Interviewer: The target is the ribosomal protein eL8/eL30/eS12/Gadd45 domain-containing protein from Oscillospiraceae bacterium.

Target sequence: MSRKIISALSLARRGGKLEMGFLASKTAVEKNRAKVIAVTSDISEGTLKKIKRVCLEGDVDIAYLPITKEDLEKQGMRSFVLCAICDDNFKNLLDKAMGEADIC

Starting minibinder sequence: HELRRELRIHRRRAERIARNAGSMSPEELMDRIMEAFDAMFGFLDVIEDTMERLERNPGPGSEEELRIAREVMAEVEKIQKELEEALEQ

Backbone model:
């Protein structure tokens, strides 16, 4: 599971469709670029509350990743506790990586 | 072994994408890479299920089968990184 999630995020970053961190993600929501916000399992309650408000106002869903920011660091990615995925195809790839859709 | 046979399918597709990358638009290249990742995610699920089954019910040859499965998983990750690098042209 986490292997696929990190691979999907890495490809989204390489494709220029991943905004990392709170400010970049908030901006992406406000400019109608974000298709989903993904948060790590170790996000603080305070930070989560803030991004939930942004997503509610911008009508953007939140994906709760079963990985920590340390897991991202170990795979060579910049560490963050949240990011914006700015492309529907990458959103769908992340959904598949998480197993939220029945593939059969 | 079945895992190695399926690995070859993913390897050949990735090689075809890399070979043709210069003749594709950036959008088409991204589409081909996304399709390859989708297929590899399904394959990783098969590998993980195989490893779980062998770990839960070990038998003669289970250690070699687990070693092969780990090798195949590592090769899939290598293919993914090669496709990511193709995007940096």
């Amino acid at each position: 599971m986490s292997r696929k999630i990190i691979s999907a995020l890495s490809l989204a970053r390489r494709g220029g469709k991943l905004e990392m961190g709170f400010l970049a993600s908030k901006t992406a929501v406000e400019k109608n670029r974000a298709k989903v916000i993904a948060v790590t399992s170790d996000i603080s309650e305070g930070t989560l509350k803030k991004i939930k408000r942004v997503c509610l106002e911008g009508d953007v869903d939140i994906a709760y990743l079963p990985i920590t920011k340390e897991d991202l660091e170990k795979q060579g990615m910049r560490s963050f506790v949240l990011c914006a995925i700015c492309d529907d195809n990458f959103k769908n790839l992340l959904d598949k990586a998480m197993g939220e859709a029945d593939i059969c | 072994h079945e895992l190695r046979r399926e690995l070859r399918i993913h390897r050949r597709r990735a090689e075809r994408i890399a070979r043709n990358a210069g003749s594709m638009s950036p959008e088409e290249l991204m589409d081909r890479i996304m399709e390859a990742f989708d297929a590899m995610f399904g394959f990783l699920d098969v590998i993980e299920d195989t490893m779980e089954r062998l770990e839960r019910n070990p038998g003669p040859g289970s250690e070699e089968e687990l070693r092969i499965a780990r090798e195949v998983m590592a090769e899939v990750e290598k293919i993914q990184k090669e496709l990511e690098e193709a995007l940096e042209q």

Designer: All the structures and binding effects here come from computation rather than measurement.

Interviewer: The first mutant of the binder combines p.Phe41Gln, p.Gln80Ser and p.Glu84Lys. What happens?

Designer: Predicted affinity decreases sharply. In the starting design, Phe41 on helix 2 lies among the target's Lys4, Ser7, Ala8, Leu93 and Ala97. On helix 3, Gln80 hydrogen-bonds to target Ser7, while Glu84 hydrogen-bonds to target Ser10 and forms a salt bridge with Arg14. The mutant has no reliable pose. Putting a polar group in a largely nonpolar site and a positive charge beside an arginine could both hurt, but the effects cannot be separated.

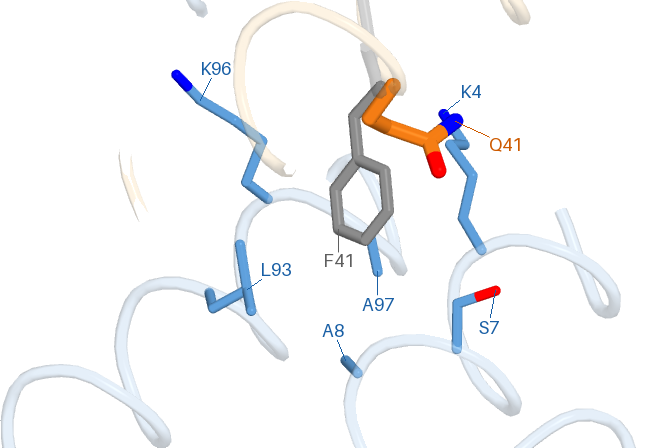
The p.Phe41Gln mutation laid onto the starting pose, with the old side chain gray, the new one orange, and target Lys4, Ser7, Ala8, Leu93, Lys96 and Ala97 blue. The close-ups each come from a single predicted structure, whose polar contacts are dashed; the description keeps to bonds found in a majority of the models.

Interviewer: What about p.Glu77Ile with p.Leu87Ala?

Designer: The pair is predicted to impair binding. Both sit on helix 3, where Glu77 makes a salt bridge with target Arg3 and Leu87 rests against target Leu11. Isoleucine has no charge and alanine has little reach, so either loss may matter, though the mutant's placement is too uncertain to tell. The starting design remains the current lead.

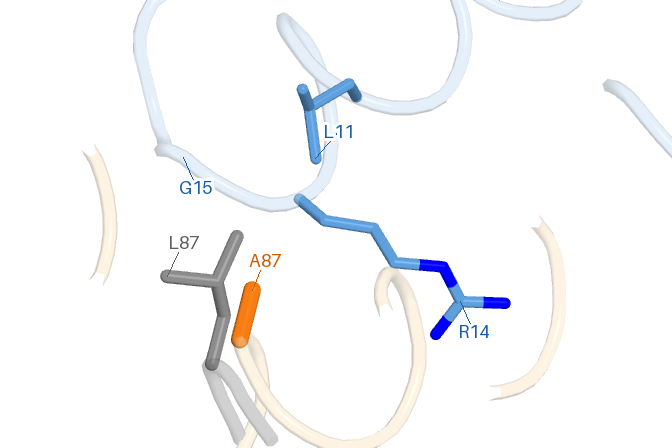
The p.Leu87Ala mutation with target Leu11, Arg14 and Gly15.

Interviewer: And p.Gln80His, p.Glu84Ile and p.Glu88Asp together?

Designer: Predicted affinity decreases. These helix 3 positions originally supply hydrogen bonds to target Ser7 and Ser10, and salt bridges from Glu84 and Glu88 to target Arg14. Altering them all at once may disturb this polar patch too much, but without a dependable pose I cannot blame any one mutation.

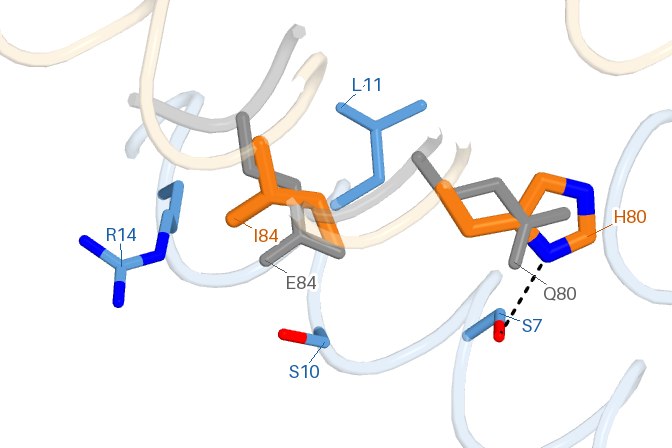
The p.Glu84Ile and p.Gln80His mutations with target Ser7, Ser10, Leu11 and Arg14.

Interviewer: What does p.Asp38Ala do alone?

Designer: It is predicted to improve binding, and this mutant becomes the current lead. Asp38, on helix 2, forms a salt bridge with target Lys96, whereas alanine keeps only the packing contact. Elsewhere, binder Met30 gains target Gly15 and binder Met34 loses target Leu93. The contacts do not readily explain the gain. Perhaps alanine, which favors helices and needs no water stripped from a charge, lets the helix settle better.

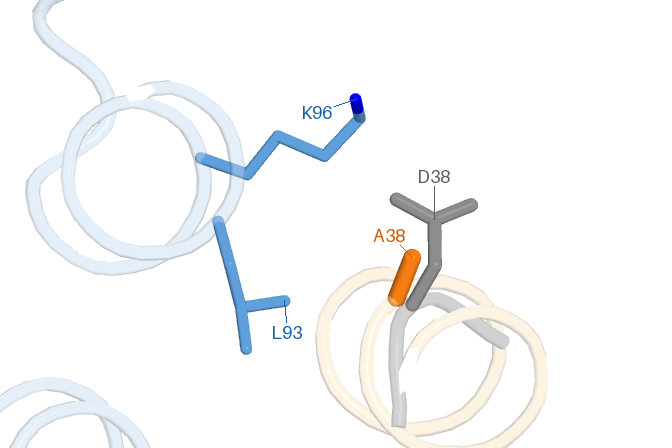
The p.Asp38Ala mutation with target Leu93 and Lys96.

Interviewer: On that background, how do p.Phe37Val, p.Asp45Tyr and p.Glu84Trp fare?

Designer: They are predicted to impair binding severely. In the current lead, Phe37 on helix 2 covers target Ser7, Leu11 and Leu93, Asp45 pairs with target Lys4, and Glu84 pairs with target Arg14. No trustworthy pose emerges for the mutant. Valine probably leaves space unfilled, while the incoming aromatic rings remove charges and may crowd the interface.

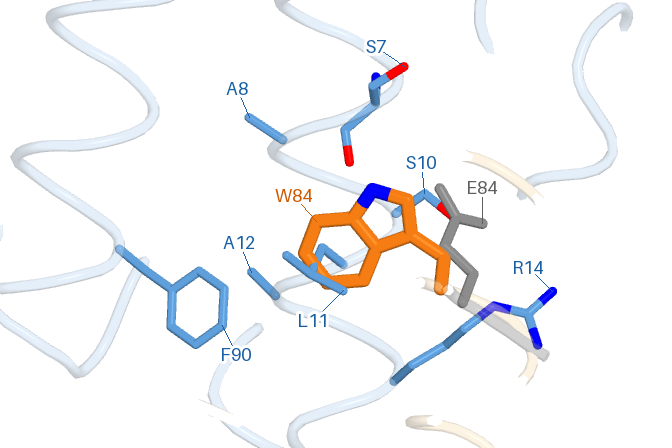
The p.Glu84Trp mutation laid onto the current lead's pose, with target residues including Ser7, Ser10, Leu11 and Arg14.

Interviewer: Next is p.Glu84Ile with p.Leu87Met.

Designer: Predicted affinity is essentially unchanged, so the current lead stays. Ile84 gives up the hydrogen bond to target Ser10 and the salt bridge to Arg14, but still lies against that arginine. Leu87 touches only target Arg14 in the current lead, and Met87 reaches Leu11 too. Binder Met30 loses target Gly15. Nonpolar contact may offset the polar losses, which suggests that position 84 need not be acidic.

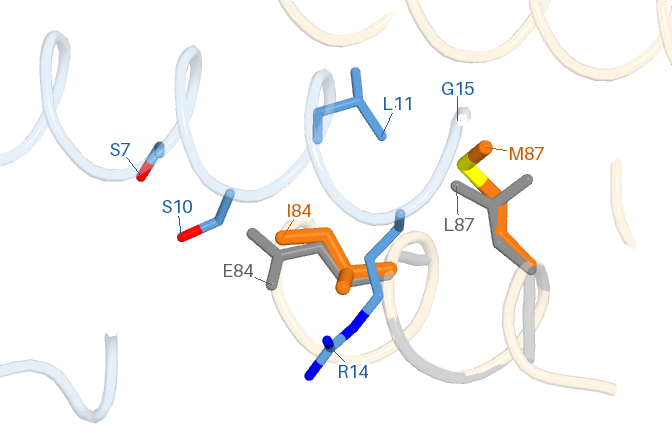
The p.Glu84Ile and p.Leu87Met mutations with target Ser7, Ser10, Leu11, Arg14 and Gly15.

Interviewer: What comes of p.Ile33Val, p.Ala38Leu and p.Glu48Arg?

Designer: This helix 2 combination is predicted to impair binding. Val33 retains the contact with target Leu11, and Leu38 touches target Leu93 as well as Lys96. Glu48 only grazes target Met1, but Arg48 brings a positive charge close to target Lys4. Meanwhile, binder Met30, Phe37 and Phe41 lose target Gly15, Leu93 and Ala8, respectively. Repulsion or the extra bulk at 38 could be shifting the helix.

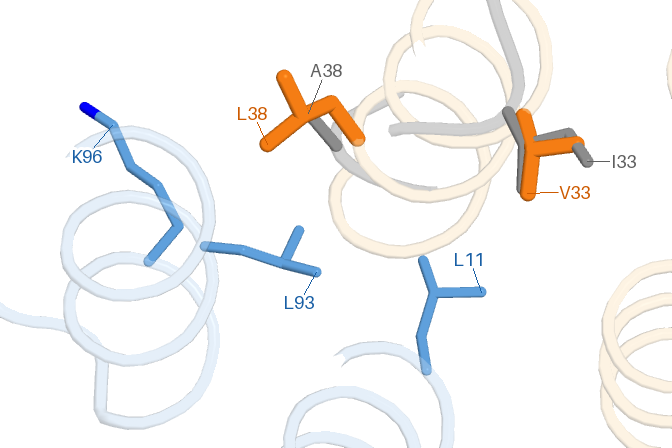
The p.Ala38Leu and p.Ile33Val mutations with target Leu11, Leu93 and Lys96.

Interviewer: And p.Leu44Arg with p.Glu84Arg?

Designer: Predicted affinity decreases steeply. Leu44, on helix 2, lies against target Lys4, and Glu84 pairs with target Arg14. The mutant cannot be placed with confidence, but each new arginine would face a positive residue. Repulsion is a reasonable inference, and it fits the earlier mutant carrying Lys84.

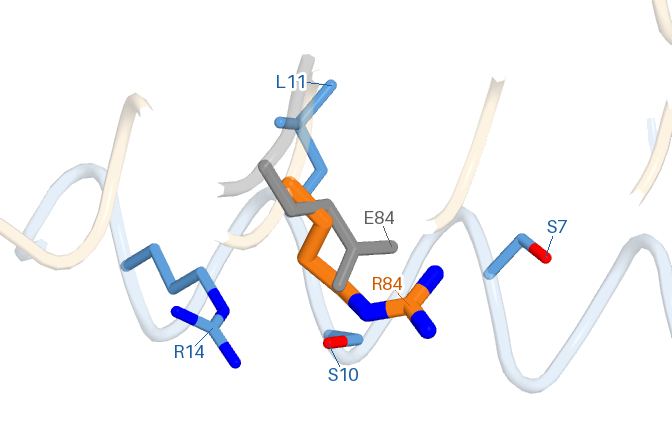
The p.Glu84Arg mutation laid onto the current lead's pose, with target Ser7, Ser10, Leu11 and Arg14.

Interviewer: How about p.Phe37Leu with p.Leu87Asp?

Designer: Together they are predicted to impair binding. Leu37 keeps target Leu93 but loses Ser7 and Leu11. The binder's new Asp87 trades packing against target Arg14 for a salt bridge with it, and binder Glu84 switches its hydrogen bond from target Ser10 to Ser7. Binder Met30 and Phe41 also lose target Gly15 and Ala8, respectively. The added charge pair apparently cannot make up for the thinner packing.

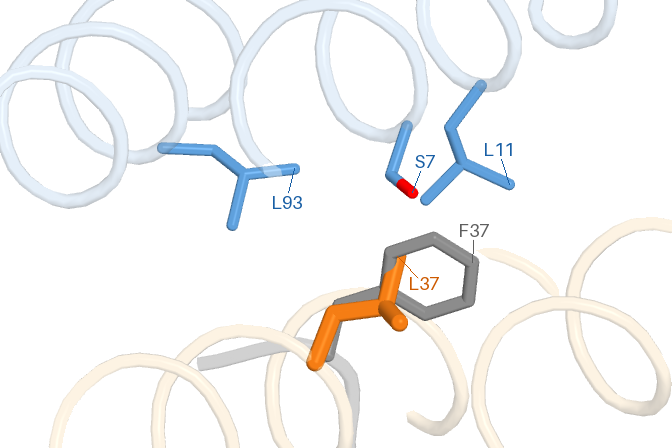
The p.Phe37Leu mutation with target Ser7, Leu11 and Leu93.

Interviewer: What is the effect of p.Met30Tyr?

Designer: Predicted affinity decreases. Met30, on helix 2, touches target Gly15 and Phe90. Tyrosine keeps Gly15 and reaches the target's loop residue Lys17, but loses Phe90. A flexible methionine can probably follow this surface in a way that a rigid ring cannot, so Met30 stays.

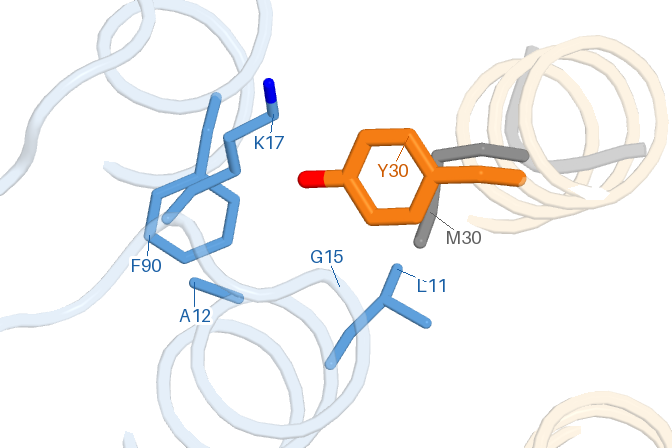
The p.Met30Tyr mutation with target Leu11, Ala12, Gly15, Lys17 and Phe90.

Interviewer: And p.Leu44Asp?

Designer: It leaves predicted affinity about where it is and is not carried forward. Like leucine, aspartate touches target Lys4, and it adds a salt bridge with target Arg3, while binder Met30 loses target Gly15. The charge suits the neighborhood, but the cost of shedding water may cancel what the pairing earns.

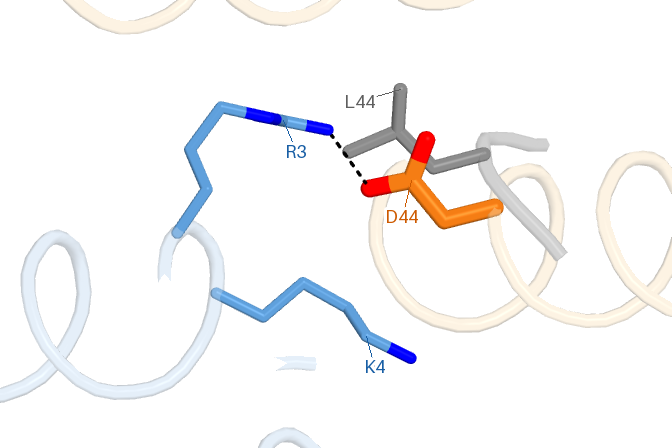
The p.Leu44Asp mutation with target Arg3 and Lys4.

Interviewer: What happens with p.Met34Ile and p.Glu88Asp?

Designer: They are predicted to improve binding, and both join the current lead. On helix 2, Ile34 keeps methionine's contacts with target Asn89 and Phe90 and recovers Leu93. Asp88, though shorter than glutamate, preserves the packing and salt bridge with target Arg14. Binder Met30 gains target Lys17, while binder Phe37 loses target Ser7. A branched side chain may fill the nonpolar patch better, but neither mutation is tested alone.

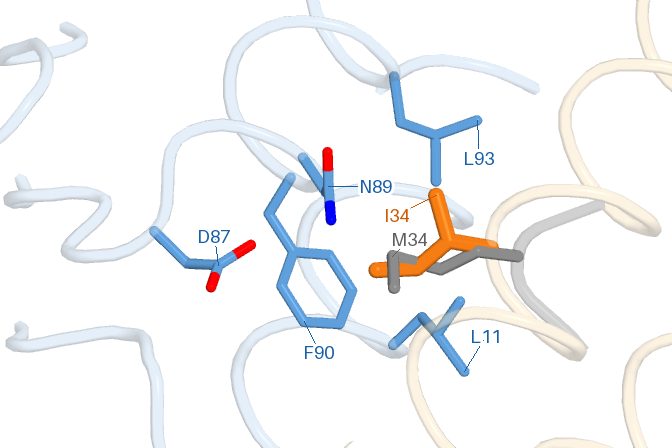
The p.Met34Ile mutation with target Leu11, Asp87, Asn89, Phe90 and Leu93.

Interviewer: Then come p.Asp31Asn, p.Gly42Asp and p.Glu84Met.

Designer: Predicted affinity increases, and the current lead takes all three. On helix 2, Asn31 keeps the hydrogen bond to target Asn89 without carrying a charge. Gly42 hardly reaches target Lys96, whereas Asp42 forms a salt bridge with it. Met84 replaces glutamate's polar bonds with packing against target Ser10 and Arg14. Binder Phe37 regains its contact with target Ser7, and binder Gln80 its hydrogen bond to that serine. Lys96 may be better approached from 42 than from 38, and methionine may suit the nonpolar stem of Arg14, but the credit belongs to the set.

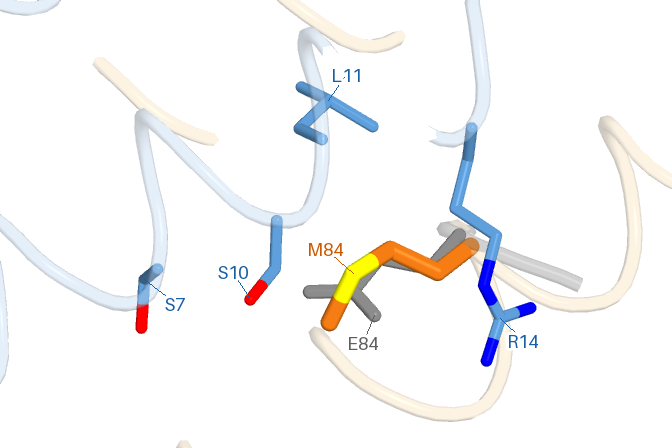
The p.Glu84Met mutation with target Ser7, Ser10, Leu11 and Arg14.

Interviewer: What does p.Lys81Glu do?

Designer: Predicted affinity hardly moves, and the mutation is not kept. Lys81, on helix 3, has no persistent target contact, while glutamate forms a salt bridge with target Arg14. Binder Glu48 also pairs with target Arg3, and binder Glu27 is no longer close to the like-charged target Asp87. These changes look favorable, so the contacts do not explain the flat result.

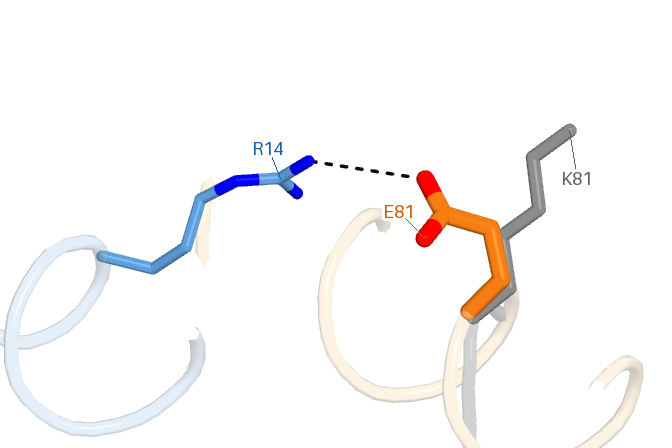
The p.Lys81Glu mutation with target Arg14.

Interviewer: And p.Phe41Leu?

Designer: It is predicted to impair binding greatly. Leucine still touches target Lys4, Leu93 and Ala97, and picks up Lys96, but it loses Ser7 and Ala8. Binder Ile34 also loses target Leu93, although binder Glu27 moves clear of target Asp87. As a lone mutation, this suggests that being nonpolar is not enough here. The broad ring seems needed to span the target's helices, consistent with the earlier Gln41 mutant. Phe41 stays.

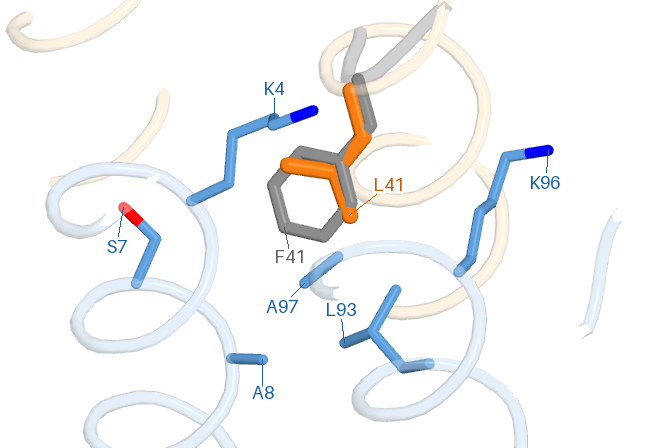
The p.Phe41Leu mutation with target Lys4, Ser7, Ala8, Leu93, Lys96 and Ala97.

Interviewer: What about p.Glu85Asp?

Designer: Predicted affinity holds steady, so the current lead is unchanged. Glu85, on helix 3, only brushes target Arg14, and aspartate forms a salt bridge with it. That arginine already pairs with binder Asp88, so another acidic partner may have little to add.

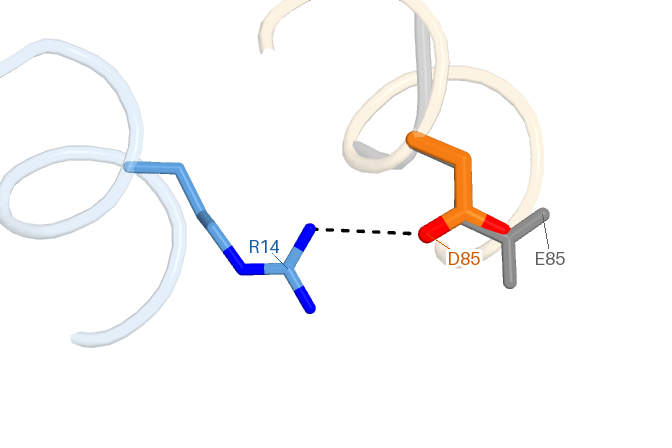
The p.Glu85Asp mutation with target Arg14.

Interviewer: Which design comes out best overall?

Designer: The one carrying p.Asp31Asn, p.Met34Ile, p.Asp38Ala, p.Gly42Asp, p.Glu84Met and p.Glu88Asp. Its predicted affinity is far higher than that of the starting design, and its interface is modelled with confidence.

Final sequence: HELRRELRIHRRRAERIARNAGSMSPEELMNRIIEAFAAMFDFLDVIEDTMERLERNPGPGSEEELRIAREVMAEVEKIQKELMEALDQ

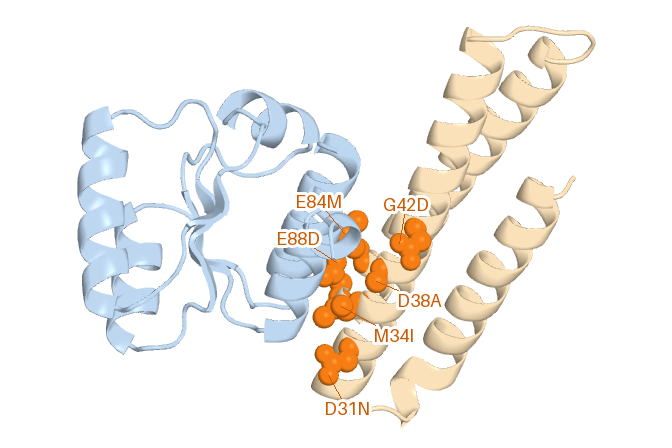
The whole final complex, with the target pale blue, the binder pale orange, and side chains that differ from the start as orange spheres.

Interviewer: So what does this target want from a binder?

Designer: The predictions favor a nonpolar core along binder helix 2, fitted to target Ala8, Leu11, Phe90, Leu93 and Ala97. Phenylalanine at 41 has the clearest support, followed by methionine at 30 and small alanine at 38. Phe37, Ile33 and Ile34 complete that surface, though their evidence comes from combined mutations. On helix 3, uncharged Met84 and Leu87 lie against target Arg14.

Around this core, the favored design sets acids opposite the target's positive residues: Asp42 with Lys96, Asp45 with Lys4, Glu77 with Arg3 and Asp88 with Arg14. Binder Asn31 and Gln80 supply hydrogen bonds to target Asn89 and Ser7.

The predictions argue against shrinking Phe41 or putting tyrosine at 30. Less directly, they disfavor smaller residues at 37 or 87, tryptophan at 84, and positive charges at 44, 48 or 84. Extra salt bridges from 44, 81 or 85 bring no clear predicted gain, so preserving the fit of the core matters more than adding charge pairs.